# An antibody Fv on a charged face of O27280

The surface this antibody covers on its target, the protein with UniProt accession O27280, is built from strands and neighbouring helices and loops. The heavy chain (HC) meets mostly acidic side chains and a small hydrophobic patch, while the light chain (LC) meets a more basic edge.

Target sequence: MDSMNVPEVLEIKRIVEESESVKTFIFSWDFRREVRPGQFVMVWDFRDEKPMSVSLIDPVRSEIGISIRRVGEFTDRVHGLSEGDLLGIRGPYGRGFELMGRDILLVGGGIGMAPLAALADEATARGMRVDALVAARTADELLFLDRLEAAGVNISTCTDDGSCGFKGFAHERLLTLEENHDMAAVCGPEPMMFQVMRILDERDVPAQLSLERYMKCAVGICGQCCLDDTGFRVCAEGPVFWSQELSRVREFGRYRRDPAGRRVPW

Starting Fv: VH: QVQLVQSGAEVKKPGSSVKVSCKASGGTFRSYGISWVRQAPGQGLEWMGRIIPRFGYANYAQKFQGRVTITADKSTSTAYMELSSLRSEDTAVYYCARDDQYEGHFDPWGQGTAVTVSS VL: DIQMTQSPSSLSASVGDRVTITCRASQSISSYLSWYQQKPGKAPKLLIYAASSLQSGVPSRFSGSGSGTDFTLTITSLQPEDFATYYCQQSDDTPRTFGQGTKVEIK

Here is the predicted structure of the unmutated complex.
Amino acid sequence: MDSMNVPEVLEIKRIVEESESVKTFIFSWDFRREVRPGQFVMVWDFRDEKPMSVSLIDPVRSEIGISIRRVGEFTDRVHGLSEGDLLGIRGPYGRGFELMGRDILLVGGGIGMAPLAALADEATARGMRVDALVAARTADELLFLDRLEAAGVNISTCTDDGSCGFKGFAHERLLTLEENHDMAAVCGPEPMMFQVMRILDERDVPAQLSLERYMKCAVGICGQCCLDDTGFRVCAEGPVFWSQELSRVREFGRYRRDPAGRRVPW
Amino acid sequence: QVQLVQSGAEVKKPGSSVKVSCKASGGTFRSYGISWVRQAPGQGLEWMGRIIPRFGYANYAQKFQGRVTITADKSTSTAYMELSSLRSEDTAVYYCARDDQYEGHFDPWGQGTAVTVSS
Amino acid sequence: DIQMTQSPSSLSASVGDRVTITCRASQSISSYLSWYQQKPGKAPKLLIYAASSLQSGVPSRFSGSGSGTDFTLTITSLQPEDFATYYCQQSDDTPRTFGQGTKVEIK
């Protein structure tokens, strides 16, 4: 059992430059290990191992893509790699998004668009109408716009500084959008997701939100990824949760925990 | 819609250089690449290299390494291809094209720039 | 480099005919294959990408198939405006490479 959770060493087939701080790393993948949008993998650079969301799922070409934002020492080292270099990958892990109905709204902030880009591909392949609200601090940080457009996604943008699209936060832009979606999928900074969830709940739109927590084992054994109040393990029962599941979690959107388990503000 | 508009035709002597421009308009010049492809009279298509203009990263076909330089100015949304040490066999139409980073297909293409190398 | 070989190099056909052009890669390129149409004096025009995906605005009489090393472009009812040279192109590896072209002439 646990021997199947050892990282597989894979060659980087292609690197796509998404922004100044985000790259997508593409690998050959054997889809006997099924991958669904919203699941994550553990990426090993032979020193450290970190969870990363899958942003591209292509069973026809036997490829996956993993989008990584440069934020620290581990991601700096990974961003320094070239095509042909090696990374360890174990997974996938967690519960992915479930599609329902014909009209879906995606709300993504920053790198949170990565799993939603994978979901957009699946939704468009099923013939769903896809609207995406893509949020960032500045225009240069908006991700996947060209890819989403090519997939036939209807894009709205917002930026904190107003450099592209609506000037303001994602939840402020959401108030001006049509209310006729069958479901929503949300991923981004947890404060943003909390505000977006409140609006979607008031509109009676079923919503799924993808959470980030500290992870060690990724298979639900160590308990490092547990949510307060419910005991849900983000790596096993999540990272994707329905808004109803999160409505009983007072931690969500209000505080987080560091790797030592200490409560810190958002 | 992205549209690519290239500089005009040129006549050059052997041993000289040519610099062709490719201006992107009608859309945002973002994360996609600009490739350069040439076609000698009566011949097929030959890829020369590409740049991702936003990041300045360029790579070249081995055949042209050392003779071609591809650059970009993202503030003007313009890419440039300079070919040095021209020979008569460099007589061709030179195209730029938007290069999708994921798929690698070319769409749209510029209108082409005829370069004639003769003494 | 990945070599792309087209067949035939030229053909003549009548309006309404079904035309098939093949393209063979020297190694597997998965589905990283595109087809272009080029008319005299004009830039190439993308028809098919990802081996089988029809580009927006391209008539449905064009279709692409194949994966790995062997690919086919089919025109199911040839029209007078389909007189052109057709090229395949691989994008699995650098350098990007094209087939030598197939000239389609209308009888």

All structures and changes in binding described here are computational predictions, not observations. Numbering is sequential along each chain. Binder residues carry HC or LC, and other residues belong to the target. Each mutant is made from and compared with the template, the best design so far.

## The heavy-chain loops around E17

The first mutant combines HC F55Y with HC Q101V, and predicted affinity falls sharply. In the template, HC F55 of CDR-H2 rests against E17, S19 and E20, while HC Q101 of CDR-H3 lies on V16 and E17 and hydrogen-bonds to the E17 backbone. A valine side chain cannot make that bond, but the mutant cannot be placed reliably on the target, and neither change can be blamed alone.

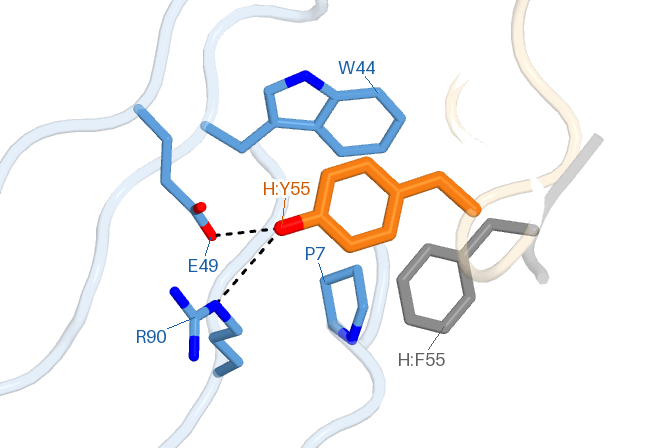
HC F55Y near target P7, W44, E49 and R90, with the old binder laid onto the new pose (old side chain gray, new orange, target residues blue). These views use one predicted model apiece and draw its polar contacts as dashes; the description keeps to bonds found in a majority of the models.

With HC Y57R and HC D100H, predicted affinity holds about level, so the template stays. Neither original residue has a steady target contact. HC R57 now forms a salt bridge with E17, whereas HC H100 only grazes D146 and A150. Elsewhere, HC R30 gains a salt bridge with D140, but HC Y102 leaves I26 and LC D92 loses its salt bridge with K13. Gains and losses may cancel.

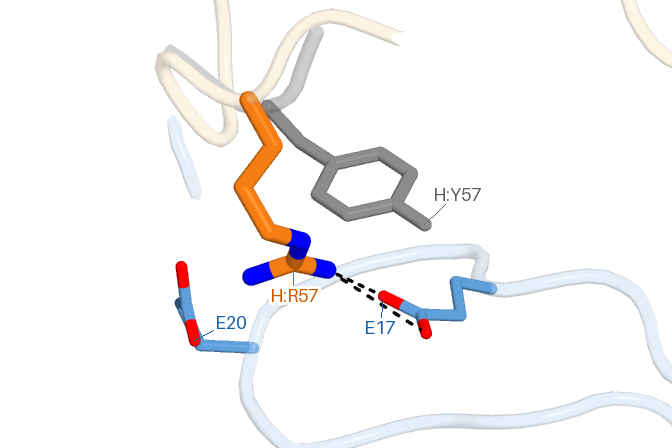
HC Y57R beside target E17 and E20, with the old binder laid onto the new pose.

## The light-chain edge around R61

Pairing HC Y57R with LC Y32H raises predicted affinity, and this mutant becomes the template. HC R57 lies against E17 and forms the salt bridge again, despite the nearby positive charge of K23. In CDR-L1, LC H32 keeps the tyrosine's contact with R61 and hydrogen bond to E63 but gives up R14. HC R30 also pairs with E149, and HC S31 bonds to D146. A better match to the acidic surface is a plausible cause, though the two changes are not separated.

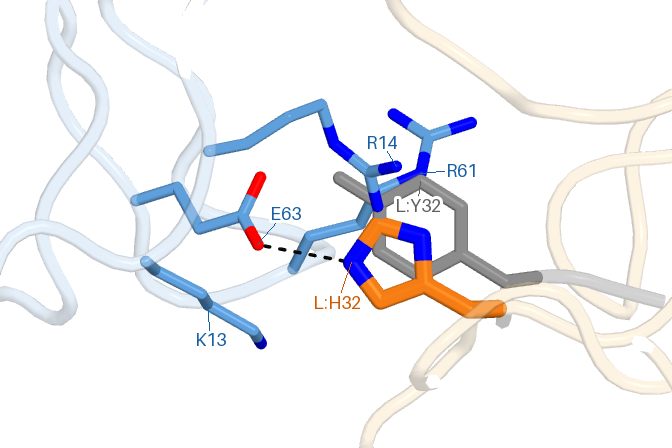
LC Y32H among target K13, R14, R61 and E63.

LC S30W and LC S91Y together bring a steep fall in predicted affinity. LC S30 hydrogen-bonds to the R61 backbone; the tryptophan instead spreads over target S28, W29, D30 and S62. In CDR-L3, LC Y91 turns a glancing contact with R14 into packing and a backbone hydrogen bond. These added contacts do not explain the fall. The bulky rings may strain the fit, since LC H32 comes away from R61 and HC Y32 from D146.

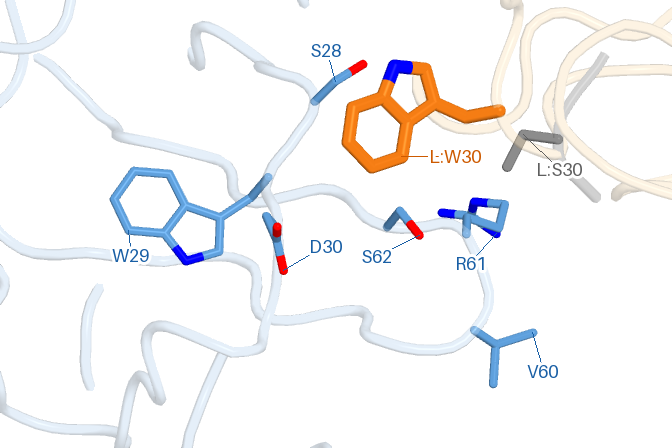
LC S30W with target S28, W29, D30, V60, R61 and S62.

When HC S31H accompanies LC A50W, predicted affinity falls a long way. In the template, HC S31 hydrogen-bonds to D146 through both backbone and side chain, and LC A50 of CDR-L2 just brushes V60 and R61. Either site may lack room for a ring, but the mutant has no dependable modelled placement to confirm this.

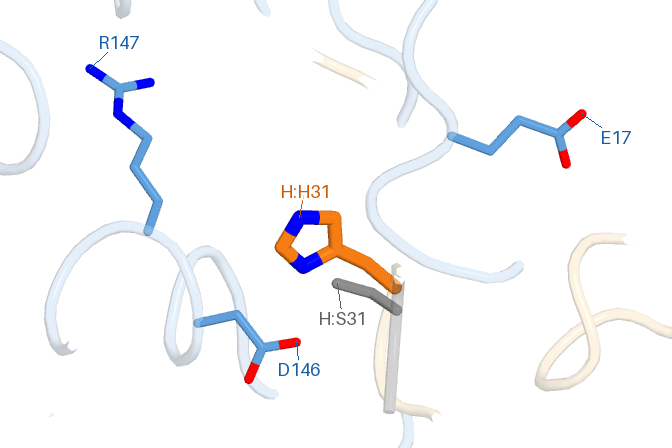
HC S31H near target E17, D146 and R147.

The next mutant carries HC D100A and the reversion LC H32Y, and predicted affinity falls slightly. HC position 100 has no steady target contact before or after. The tyrosine keeps the histidine's contacts and adds packing against E63, while hydrogen bonding to R61 passes from LC S30 to LC S31. The contacts offer no clear reason for the decline, and the template is unchanged.

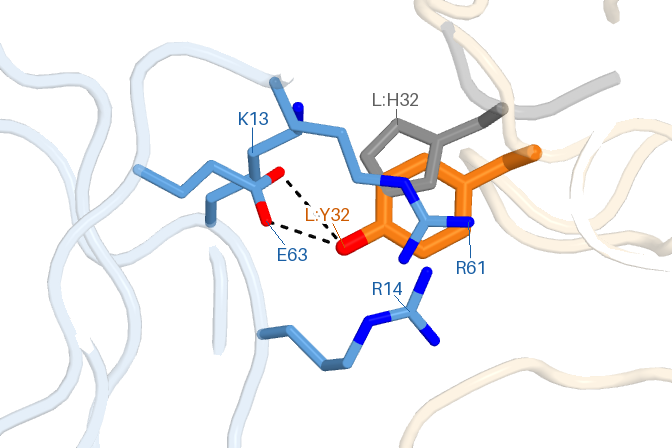
LC H32Y among target K13, R14, R61 and E63.

Combine LC H32Y with HC T28S instead, and predicted affinity rises; both changes enter the template. LC Y32 now lies against R14, R61 and E63 and hydrogen-bonds to R14 and E63, reaching further than histidine does. In CDR-H1, neither threonine nor serine at HC position 28 holds the target steadily. The contrast with the previous mutant suggests a cost of losing HC D100, an indirect benefit of HC S28, or both.

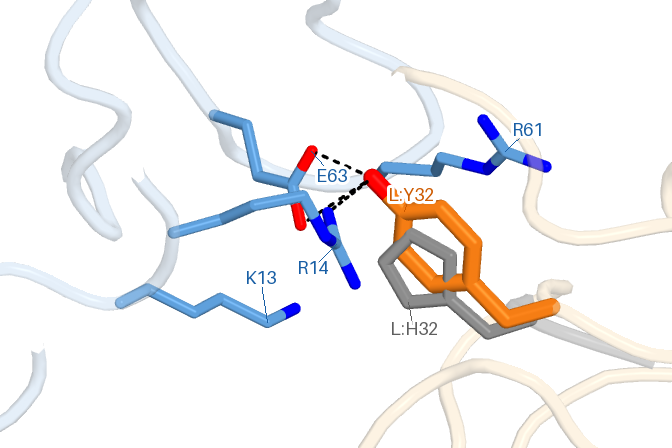
LC H32Y, with target K13, R14, R61 and E63 around it.

HC S28T with LC Y32W lowers predicted affinity greatly. HC position 28 still makes no steady contact. Tryptophan covers R14, R61 and E63 as tyrosine does, but the hydrogen bonds to R14 and E63 disappear, as do those from LC S31 to R61. This charged site seems to want a ring with a well-placed polar group, which tyrosine and histidine both supply.

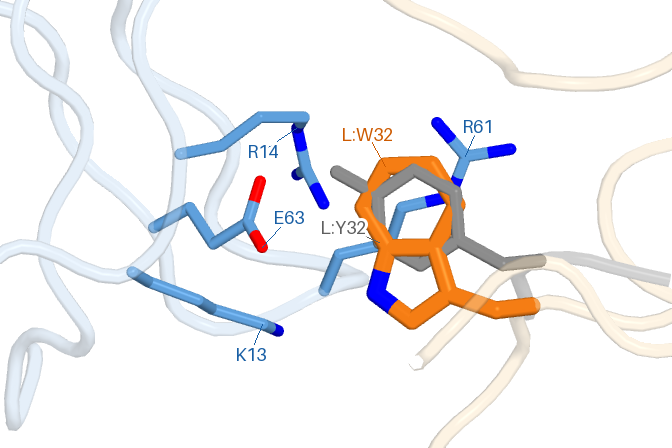
LC Y32W among target K13, R14, R61 and E63.

## The acidic helices around D140 and D146

For HC S28T with HC R30G, predicted affinity is essentially unchanged, and the template is kept. HC R30 lies on D146 and forms salt bridges with D146 and E149, whereas glycine scarcely reaches D146. The threonine adds no contact. These salt bridges may be worth little, as often happens where water competes for the charges.

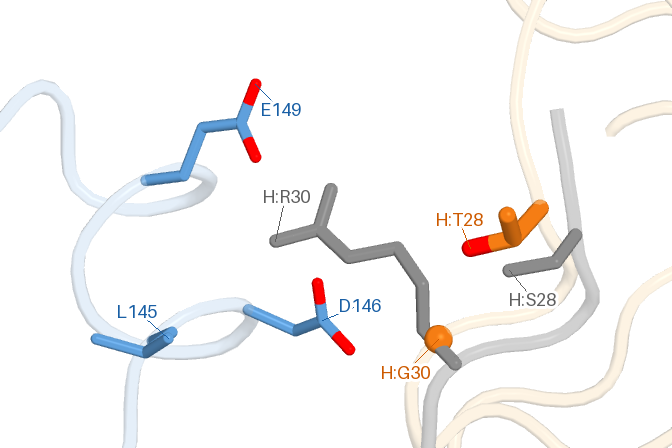
HC R30G and HC S28T with target L145, D146 and E149.

Joining HC S28T to HC R54V produces a large fall in predicted affinity. HC R54 hydrogen-bonds to the D140 backbone, but the short, nonpolar valine makes no steady contact, and neither does HC T28. The HC R30 salt bridges also vanish. Because the previous mutant tolerates both that loss and the threonine, removal of HC R54 is the likelier cause.

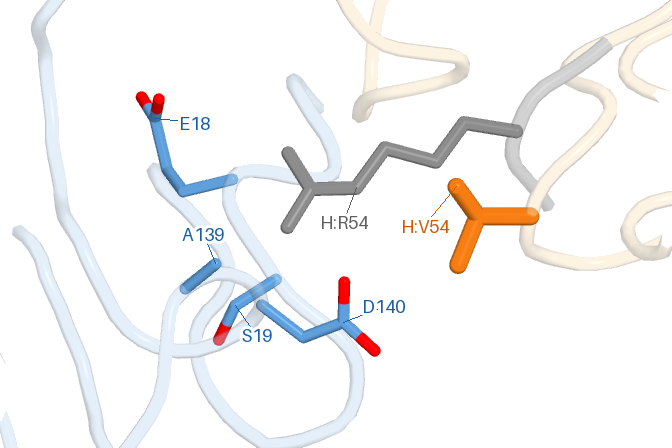
HC R54V near target E18, S19, A139 and D140.

HC S28T and HC D100V together send predicted affinity far down. Neither position contacts the target steadily before or after, and HC R57 merely moves away from the like charge of K23, so the contacts do not explain the result. The aspartate may help to shape CDR-H3.

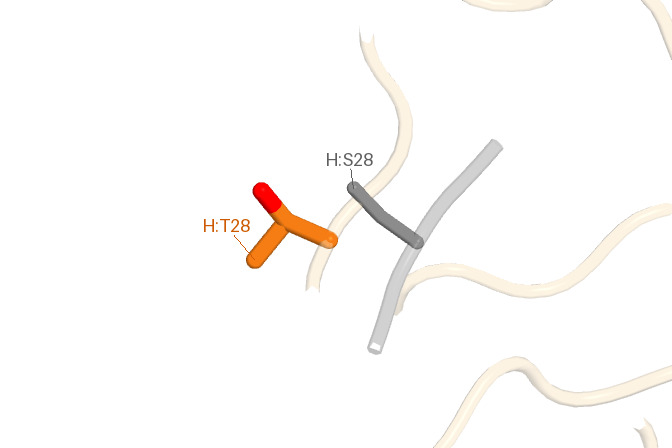
HC S28T, with no target residue close enough to be drawn.

With HC S28T and HC D100Y, predicted affinity again falls steeply. Unlike the aspartate, the tyrosine reaches A150, while HC T28 skims L145 and C164. HC R30 swaps D146 and E149 for D140, and HC R54 gains bonds to the target backbone. No mutant with histidine, alanine, valine or tyrosine at HC position 100 improves on its template. That fits a structural role for aspartate, although each carries a second change.

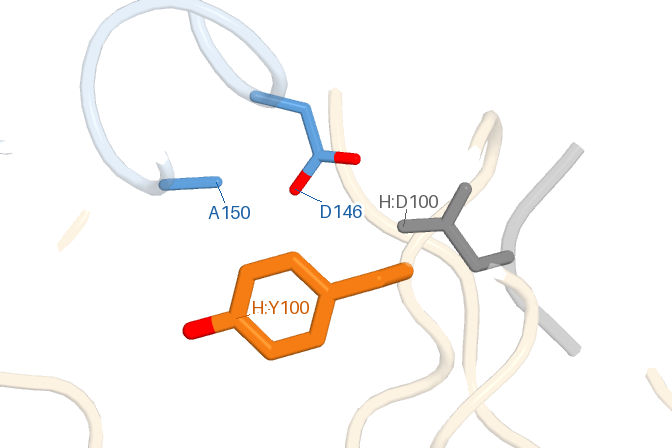
HC D100Y beside target D146 and A150.

## The tip of CDR-H2

The combination of HC F55T, LC S30N and LC D93E gives a slight rise in predicted affinity and becomes the template. HC T55 trades the phenylalanine's broad contact with E17, S19 and E20 for packing and a hydrogen bond at E17. LC N30 lies against R61 and bonds to its backbone, where serine hardly makes contact. LC position 93 remains without a steady partner. HC R54 also gains hydrogen bonds to the backbones of E18, A139 and L142, perhaps because its smaller neighbour leaves it room. No single change can take the credit.

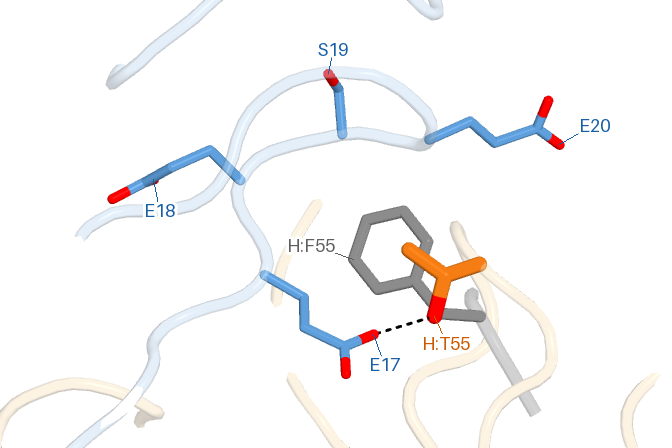
HC F55T with target E17, E18, S19 and E20.

On its own, HC R54Y makes predicted affinity fall. Tyrosine preserves the packing on S19 and D140 and the bonds to the A139 and D140 backbones, and it adds one to the D140 side chain. It misses the E18 and L142 backbones, however, and HC S31 and HC Y32 lose hold of D146. Arginine's positive charge and multiple donors probably suit this acidic, carbonyl-lined site better than tyrosine or valine can.

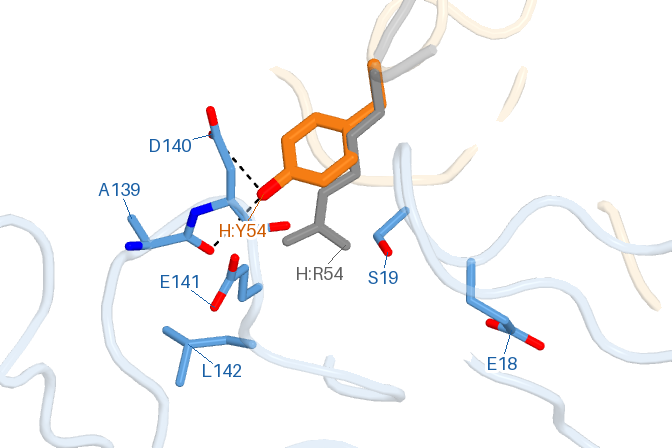
HC R54Y among target E18, S19, A139, D140, E141 and L142.

## The interface as a whole

The best design carries HC T28S, HC F55T, HC Y57R, LC S30N and LC D93E. Its predicted affinity is far above that of the starting Fv, and its interface is modelled with confidence.

Final Fv: VH: QVQLVQSGAEVKKPGSSVKVSCKASGGSFRSYGISWVRQAPGQGLEWMGRIIPRTGRANYAQKFQGRVTITADKSTSTAYMELSSLRSEDTAVYYCARDDQYEGHFDPWGQGTAVTVSS VL: DIQMTQSPSSLSASVGDRVTITCRASQSINSYLSWYQQKPGKAPKLLIYAASSLQSGVPSRFSGSGSGTDFTLTITSLQPEDFATYYCQQSDETPRTFGQGTKVEIK

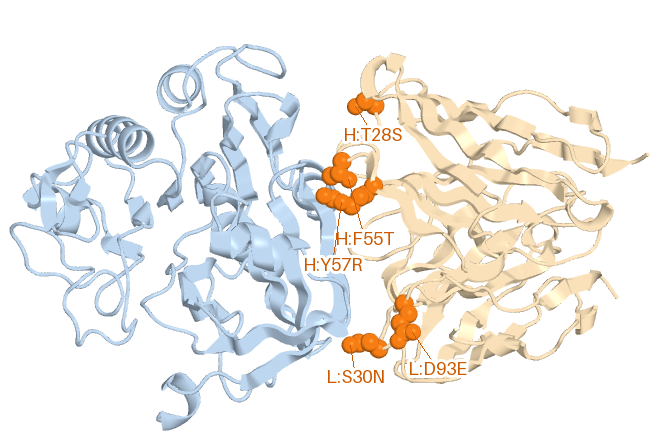
The whole final complex, with the target pale blue, the binder pale orange and side chains that differ from the start as orange spheres.

On the acidic side, the predictions favor positive charges and hydrogen-bond donors. The clearest case is HC R54, which reaches the backbone around D140. HC R57 and HC T55 at E17, and the small HC S31 at D146, fit the same pattern, though they are tested only alongside other changes. At the centre, HC Q101 bonds to the E17 backbone, and HC Y102, never varied, covers V16, I26 and L56 while bonding to E18 and R147.

On the basic edge, the predictions favor tyrosine at LC position 32, lying across R14 and R61 and bonding to E63, with compact polar neighbours. They also favor keeping HC D100 despite its lack of steady contact, whereas HC R30 appears dispensable. They argue against tryptophan at LC position 32 and against valine or tyrosine at HC position 54. Bulky rings in place of the small residues at HC position 31 and LC positions 30, 50 and 91 also look best avoided, at least in the pairs tried.